# An antibody Fv against a bacterial response regulator

The starting design is an antibody Fv whose heavy chain lies along a helix of a bacterial response regulator, while its light chain covers the start of that helix and nearby loops. Every structure and binding outcome here is a computed prediction, with no affinity measurement behind it.

Target: MFKGRRYLVAEDNQINRIILTEMLTERGATLEQAQNGKEAVELFAESEPQRFDAVLMDAMMPVMDGYEATRAIRKLPRPDAQTTPIVALTANAYADDVKKALDSGMNAHVGKPFKIADLAKALDELQRDDDR

Starting design: VH: DVQLQESGPSLVKPSQTLSLTCSVTGDSIDDGFWSWIRKFPGNRLEYMGYVSFSDNTYYNPSLKSRISITRDTSKNQYYLDLNSVTTEDTATYYCANENLEYWGQGTLVTVSA VL: DIVLTQSPATLSVTPGNSVSLSCRASQSIRDGLHWYQQKSHESPRLLIKYASTLMSGIPSRFSGSGSGTDFTLSINSVETEDFGMYFCQQDNKLPMTFGGGTKLEIK

Computed backbone of the complex, before any changes:
Amino acid sequence: MFKGRRYLVAEDNQINRIILTEMLTERGATLEQAQNGKEAVELFAESEPQRFDAVLMDAMMPVMDGYEATRAIRKLPRPDAQTTPIVALTANAYADDVKKALDSGMNAHVGKPFKIADLAKALDELQRDDDR
Amino acid sequence: DVQLQESGPSLVKPSQTLSLTCSVTGDSIDDGFWSWIRKFPGNRLEYMGYVSFSDNTYYNPSLKSRISITRDTSKNQYYLDLNSVTTEDTATYYCANENLEYWGQGTLVTVSA
Amino acid sequence: DIVLTQSPATLSVTPGNSVSLSCRASQSIRDGLHWYQQKSHESPRLLIKYASTLMSGIPSRFSGSGSGTDFTLSINSVETEDFGMYFCQQDNKLPMTFGGGTKLEIK
């Protein structure tokens, strides 16, 4: 599932970064790390087209939260800015939080604490939609 | 539905190794991170460390030369060894899952001659 | 290590009144602050994760707020079952650390 994939991860919580890193890299993924939404936008903007298979974006970050960062990525003048899957990482998975994530341009969400099965399911569903 | 339960001795002599077991039901320790925490007399809580699903460990620097956390996935158990204990290690010991949502009941360990 | 300072150490309240408990971090921990209740002879019970997210099964009279360094747990209309110890805990940086606690007791 994750072998050979490359993800941009925006998470400033050290424990959550360790958890995500171990879950994904032990299964063959490569990660690039951002500690806030501004860094995530910068790393995406400076990247080559199609560099990232998805962005894992913490919804709640100081300075620039994940919703603001997602909107900023979606406005970048490059084709993959609109099509790259962005997965919200949320403390709460209630329907209102899901709607907020979708309205910002995110494609899926995963609740904290992370389980590999939930993360795999979210990313697999986005791969089925990535023809565009 | 996740349950954790500590087991082990309630009394340990100074200079010995304190050894505790956490038995996990309702979830597999092949996923996630599994923690030990202790509470001293006077209500001070100290995070001791974790073992992960890939056998990576973290130990609080205050304990790193004395602490070992290991696991046995065939029994769905993980373990705490604390070497060279003193009376200052008298505490209630808890195991917990990675986000510290599910805790065991706690086991009081007294270190006394 | 990040030091969490809880105040007050003891808070006496008549049931039905509302209270606020403070937790201050020695440096920014973003929203990585969690609140626990611990009653005598019980393990800690997670009330609030990530500063403001109420855990399932916790009464709505509990709420949390704050980010960065200053955090508050509020209990609206305290009930007799609410008396006990309250701890904050941060997981933004290792080692995870806990506050010294606030004892909520009947006035």

Numbering is sequential along each chain. Heavy-chain Phe33 rests on target Ile18, Ile19 and Glu22, while heavy-chain Ser52, Ser54 and Asn56 hydrogen-bond to Glu22. The light chain's CDR-L3 meets target Asn13, Gln14 and Ile15. Each mutant is built on and compared with the current lead, initially this design.

## CDR-H2 and the CDR3 loops

Heavy-chain Ser54, in CDR-H2, hydrogen-bonds to target Glu22 through both backbone and side chain, and lies against Glu26. What does S54H do?

Result: The substitution is predicted to impair binding severely and is dropped. The mutant has no reliable pose, so its contacts are unknown. A bulky imidazole probably cannot fit where the small hydroxyl meets the carboxylate.

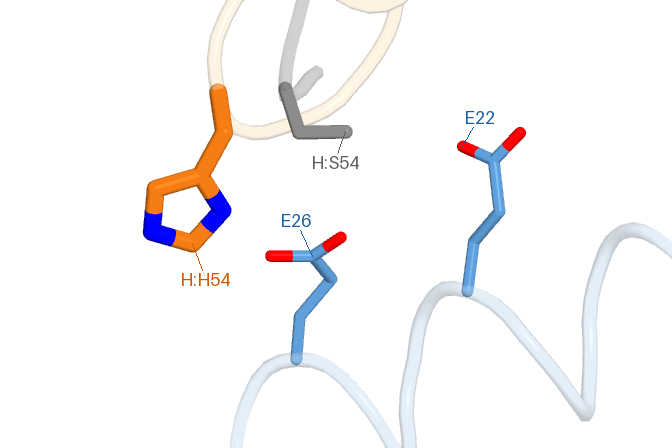
Heavy-chain S54H beside target Glu22 and Glu26, with the old side chain gray, the new one orange and target residues blue. Dashes in these pictures mark polar contacts in a single prediction; the text counts only contacts that most of the models share.

Heavy-chain Asn99, in CDR-H3, rests on target Pro113, and light-chain Lys93, in CDR-L3, grazes Gln14. How does heavy-chain N99Y/light-chain K93R compare?

Result: The calculation favors the pair, which becomes the current lead. Tyr99 keeps Pro113, reaches Ile19 and hydrogen-bonds to Asn16. Arg93 forms a salt bridge with Asp12 and a hydrogen bond to its backbone. Some contacts elsewhere shift, and either substitution could account for the gain.

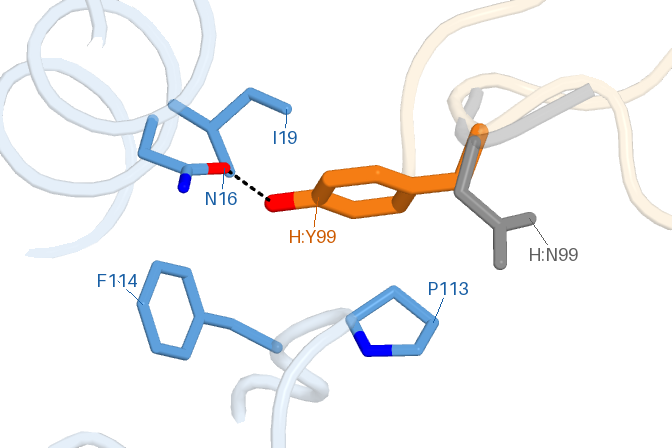
Heavy-chain N99Y with target Asn16, Ile19, Pro113 and Phe114.

Heavy-chain Tyr99 now touches target Asn16, Ile19 and Pro113, while light-chain Thr53, in CDR-L2, sits on Ala91 and Asn92. What follows from heavy-chain Y99F/light-chain T53S?

Result: Predicted binding is essentially unchanged, and the lead stays. Phe99 keeps the packing without the Asn16 hydrogen bond, and Ser53 trades packing for a hydrogen bond to Asn92. The tyrosine hydroxyl seems dispensable, although the two changes could offset each other.

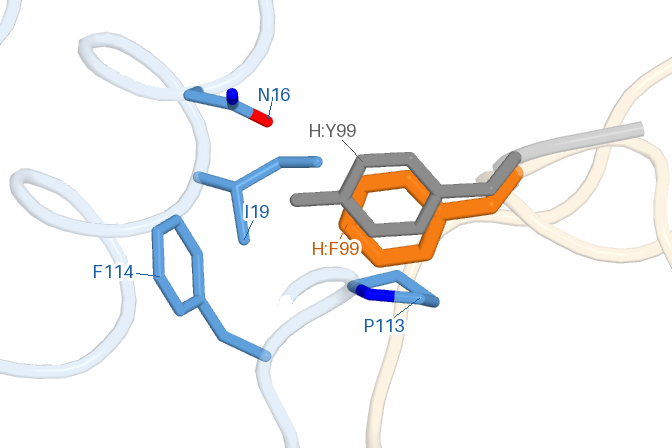
Heavy-chain Y99F with target Asn16, Ile19, Pro113 and Phe114.

## CDR-L1 and CDR-L2

In CDR-L1, light-chain Arg30 forms salt bridges with target Asp12 and Asp58, hydrogen-bonds to the Met60 backbone and lies against Met61 and Pro62. Its neighbor Asp31 skims Met60 and Lys112. How does R30S/D31N fare?

Result: This mutant is predicted to improve binding and takes over as the lead. Ser30 only brushes Asp12, Met60 and Pro62, Asn31 only Met60, and light-chain Arg93 loses its salt bridge. The contacts do not explain the gain. Confining a long arginine may be costly, or removing Asp31's charge near an acidic patch may help, but neither change is tested alone.

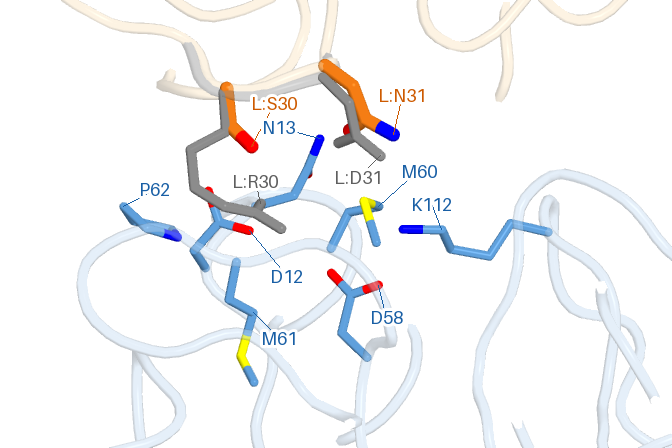
Light-chain R30S/D31N with target Asp12, Asn13, Asp58, Met60, Met61, Pro62 and Lys112.

In this lead, light-chain Thr53 makes only faint contact with target Ala91 and Asn92. What is the effect of T53V?

Result: The calculation is indifferent, so threonine stays. Valine, similar in shape but nonpolar, packs against both residues. This loop contact apparently contributes little.

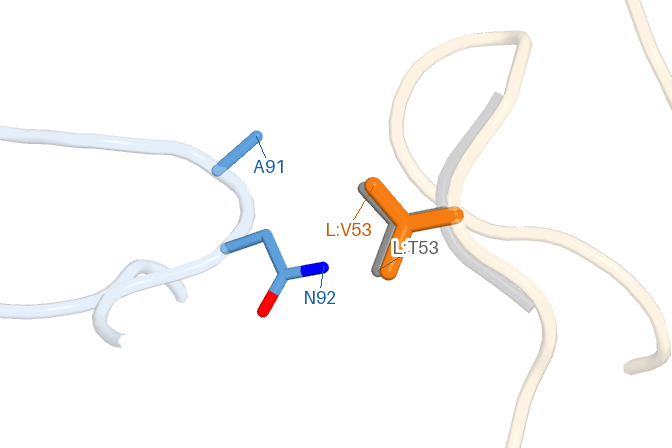
Light-chain T53V with target Ala91 and Asn92.

Light-chain Ser30 lightly touches target Asp12, Met60 and Pro62. What happens with S30G?

Result: Binding is predicted to stay about level, and serine is retained. Glycine keeps just a trace of contact with Asp12, suggesting that this position needs little from a side chain.

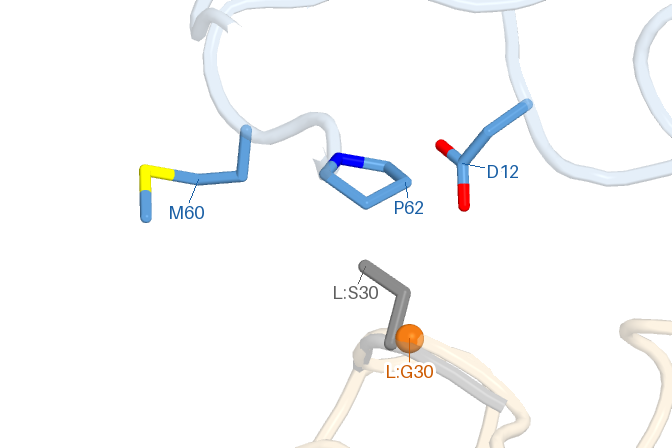
Light-chain S30G with target Asp12, Met60 and Pro62.

## Along the target helix

Heavy-chain Phe53, in CDR-H2, lies across target Glu22, Met23 and Glu26, while heavy-chain Tyr99 contacts Asn16, Ile19 and Pro113. Where does F53Y/Y99G leave the design?

Result: The pair is disfavored by the calculation and is not kept. Tyr53 stays on Met23 and hydrogen-bonds to Arg27 and the backbones of Glu22 and Met23, but Gly99 hardly reaches Pro113. Heavy-chain Ser54 also loses its backbone hydrogen bond to Glu22. Lost packing at 99 or a disturbed CDR-H2 could be responsible.

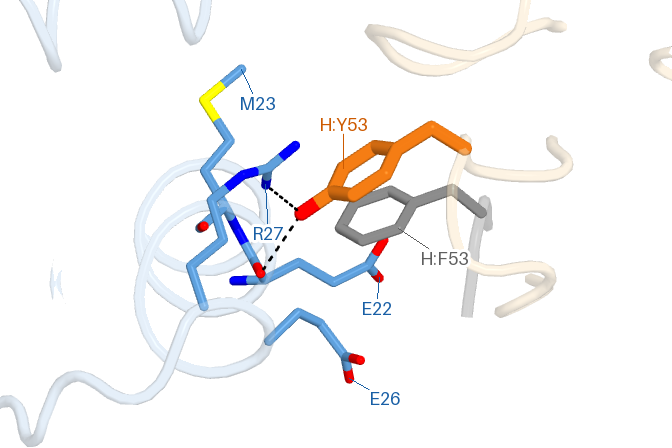
Heavy-chain F53Y with target Glu22, Met23, Glu26 and Arg27.

Heavy-chain Phe33, in CDR-H1, covers target Ile18, Ile19 and Glu22, and heavy-chain Tyr99 still spans Asn16, Ile19 and Pro113. What about F33N/Y99G?

Result: Predicted binding is greatly impaired, no dependable pose emerges, and the mutant is discarded. Removing both rings probably strips the nonpolar cover from Ile19. The previous mutant keeps a pose with Gly99, which points toward a role for Phe33 without isolating it.

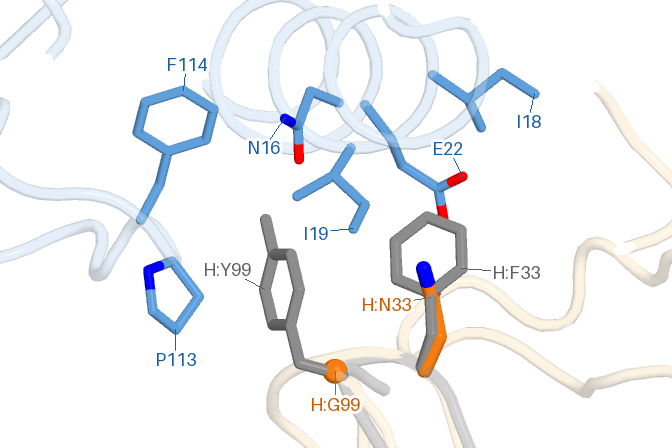
Heavy-chain F33N/Y99G laid onto the earlier design's pose, with target Asn16, Ile18, Ile19, Glu22, Pro113 and Phe114.

Light-chain Met96, in CDR-L3, rests against target Ile15. How does M96I compare?

Result: The calculation shows no clear preference, and methionine remains. Isoleucine also packs against Ile15, though light-chain Asp91 loses a backbone hydrogen bond to Asn13. Either nonpolar side chain appears to serve.

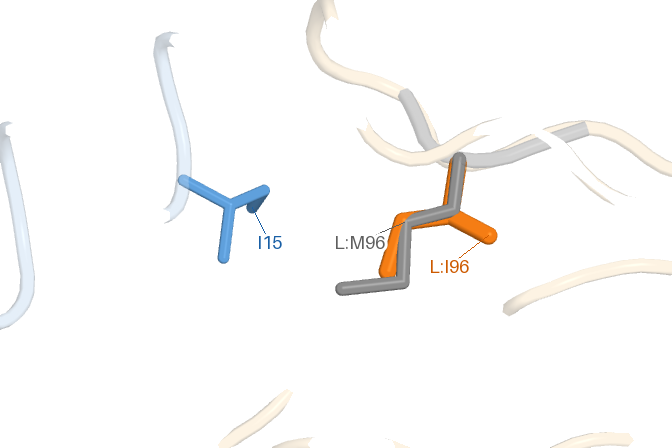
Light-chain M96I with target Ile15.

Heavy-chain Glu98, in CDR-H3, makes glancing contact with target Ile19, Met23 and Phe114. What does E98I do?

Result: The substitution is predicted to improve binding, making this mutant the current lead. Ile98 packs against Ile15 and Ile19, although heavy-chain Tyr99 loses its hydrogen bond to Asn16. A carboxylate is costly to bury among nonpolar groups, so a branched hydrocarbon likely suits this patch better.

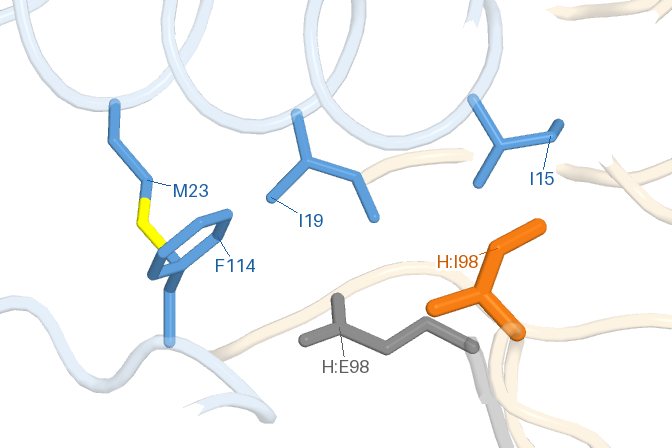
Heavy-chain E98I with target Ile15, Ile19, Met23 and Phe114.

Heavy-chain Tyr50, in CDR-H2, just brushes target Ile18, and heavy-chain Ile98 sits on Ile15 and Ile19. What is the outcome of Y50L/I98T?

Result: The calculation disfavors this mutant, so the lead is unchanged. Leu50 grazes Ile15, while Thr98 keeps only Ile19. Light-chain Leu94 also slips off Ile15, and heavy-chain Tyr99 hydrogen-bonds to Asn16 instead of the Phe114 backbone. Thinner cover over Ile15 is a plausible cause, though the two substitutions cannot be separated.

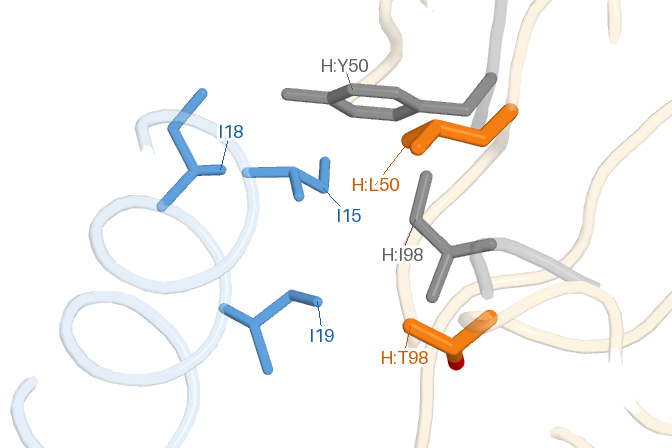
Heavy-chain Y50L/I98T with target Ile15, Ile18 and Ile19.

## Loops flanking the helix

Light-chain Asn92, in CDR-L3, hydrogen-bonds to target Asp12 and pairs backbone to backbone with Gln14. How does N92Y fare?

Result: Predicted binding hardly moves, and asparagine stays. Tyrosine preserves both hydrogen bonds and adds packing on Asp12 and Asn13. A ring may gain little against such polar residues, and the backbone pairing works with either side chain.

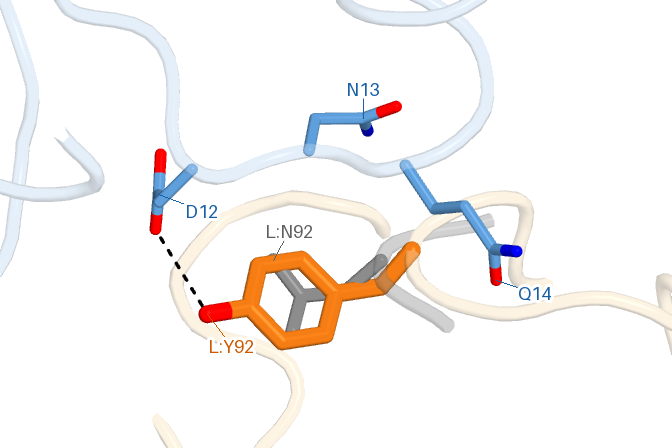
Light-chain N92Y with target Asp12, Asn13 and Gln14.

Heavy-chain Asn56, in CDR-H2, hydrogen-bonds to target Glu22. What follows from N56K?

Result: The calculation rates the two about equally, so lysine is not adopted. It gives up Glu22 for a salt bridge with Glu26, apparently an even exchange of polar contacts.

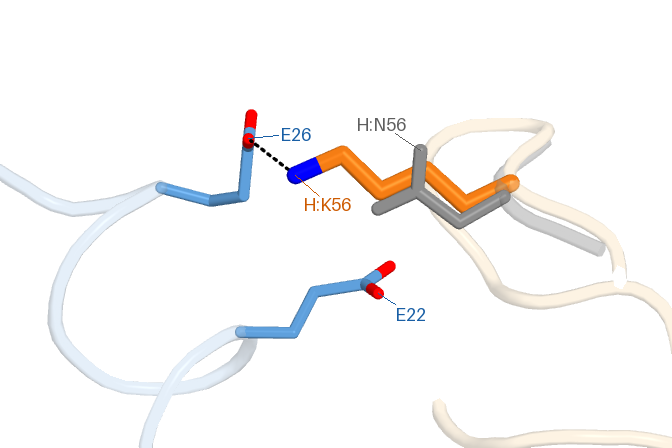
Heavy-chain N56K with target Glu22 and Glu26.

Heavy-chain Tyr99 now packs against target Ile19 and Pro113 and hydrogen-bonds to the Phe114 backbone. What happens with Y99N, which restores the starting residue?

Result: No real change in binding is predicted, and the lead keeps tyrosine. Asn99 retains only Pro113. A ring is therefore not required in this background, perhaps because heavy-chain Ile98 now covers Ile19. This also cautions against crediting Tyr99 alone for the earlier paired gain.

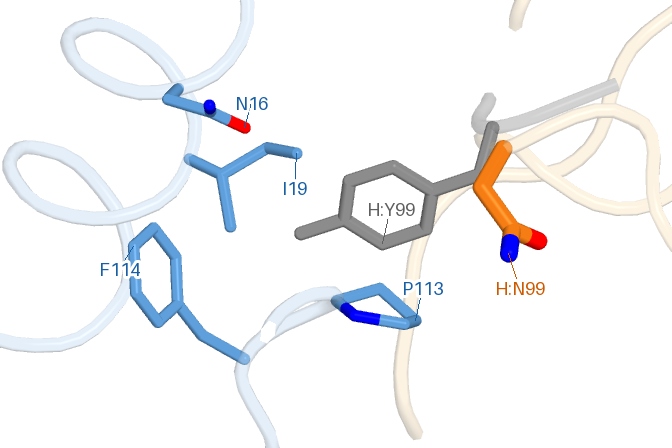
Heavy-chain Y99N with target Asn16, Ile19, Pro113 and Phe114.

Heavy-chain Asp27, in CDR-H1, forms a salt bridge with target Lys115 in the starting design but has no persistent contact in the current lead. What does D27P do?

Result: The substitution is neutral in the calculation and is not carried forward. Proline makes no lasting contact either, so the position seems to lie outside the working interface.

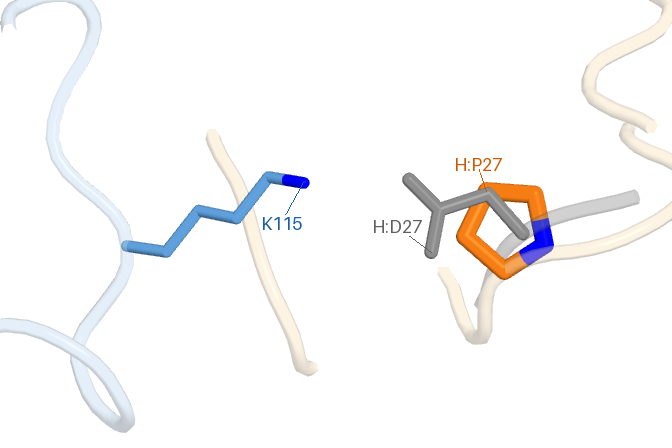
Heavy-chain D27P with target Lys115.

## The whole interface

The best design overall carries heavy-chain E98I/N99Y and light-chain R30S/D31N/K93R. It is predicted to bind far better than the starting design, and its interface is modelled with confidence.

Final design: VH: DVQLQESGPSLVKPSQTLSLTCSVTGDSIDDGFWSWIRKFPGNRLEYMGYVSFSDNTYYNPSLKSRISITRDTSKNQYYLDLNSVTTEDTATYYCANIYLEYWGQGTLVTVSA VL: DIVLTQSPATLSVTPGNSVSLSCRASQSISNGLHWYQQKSHESPRLLIKYASTLMSGIPSRFSGSGSGTDFTLSINSVETEDFGMYFCQQDNRLPMTFGGGTKLEIK

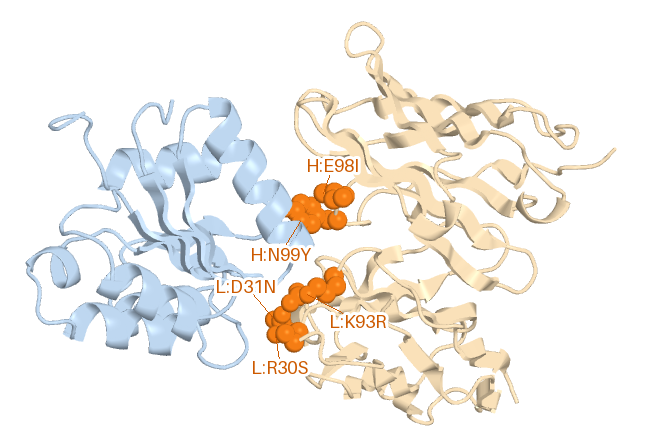
The final complex, with the target pale blue, the binder pale orange and side chains that differ from the start shown as orange spheres.

The predictions favor nonpolar cover over target Ile15, Ile18 and Ile19, supplied by heavy-chain Phe33 and Ile98 and light-chain Leu94 and Met96, where isoleucine also serves. Target Glu22 suits small hydrogen-bonding side chains, notably heavy-chain Ser52 and Ser54, with Phe53 packed alongside. Heavy-chain 99 rests on target Pro113 and accepts tyrosine or asparagine, whereas both mutants with glycine there are disfavored.

On the light-chain side, the favored design keeps CDR-L3 hydrogen bonds to target Asp12, Asn13 and Gln14, and Tyr50 against target Asn16, Ala91 and Lys112. It pairs a small residue at light-chain 30 with neutral Asn31. The calculations argue against histidine at heavy-chain 54, glutamate at heavy-chain 98 and combinations that uncover the helix's isoleucines, and they give little reward for extra contacts at the polar rim.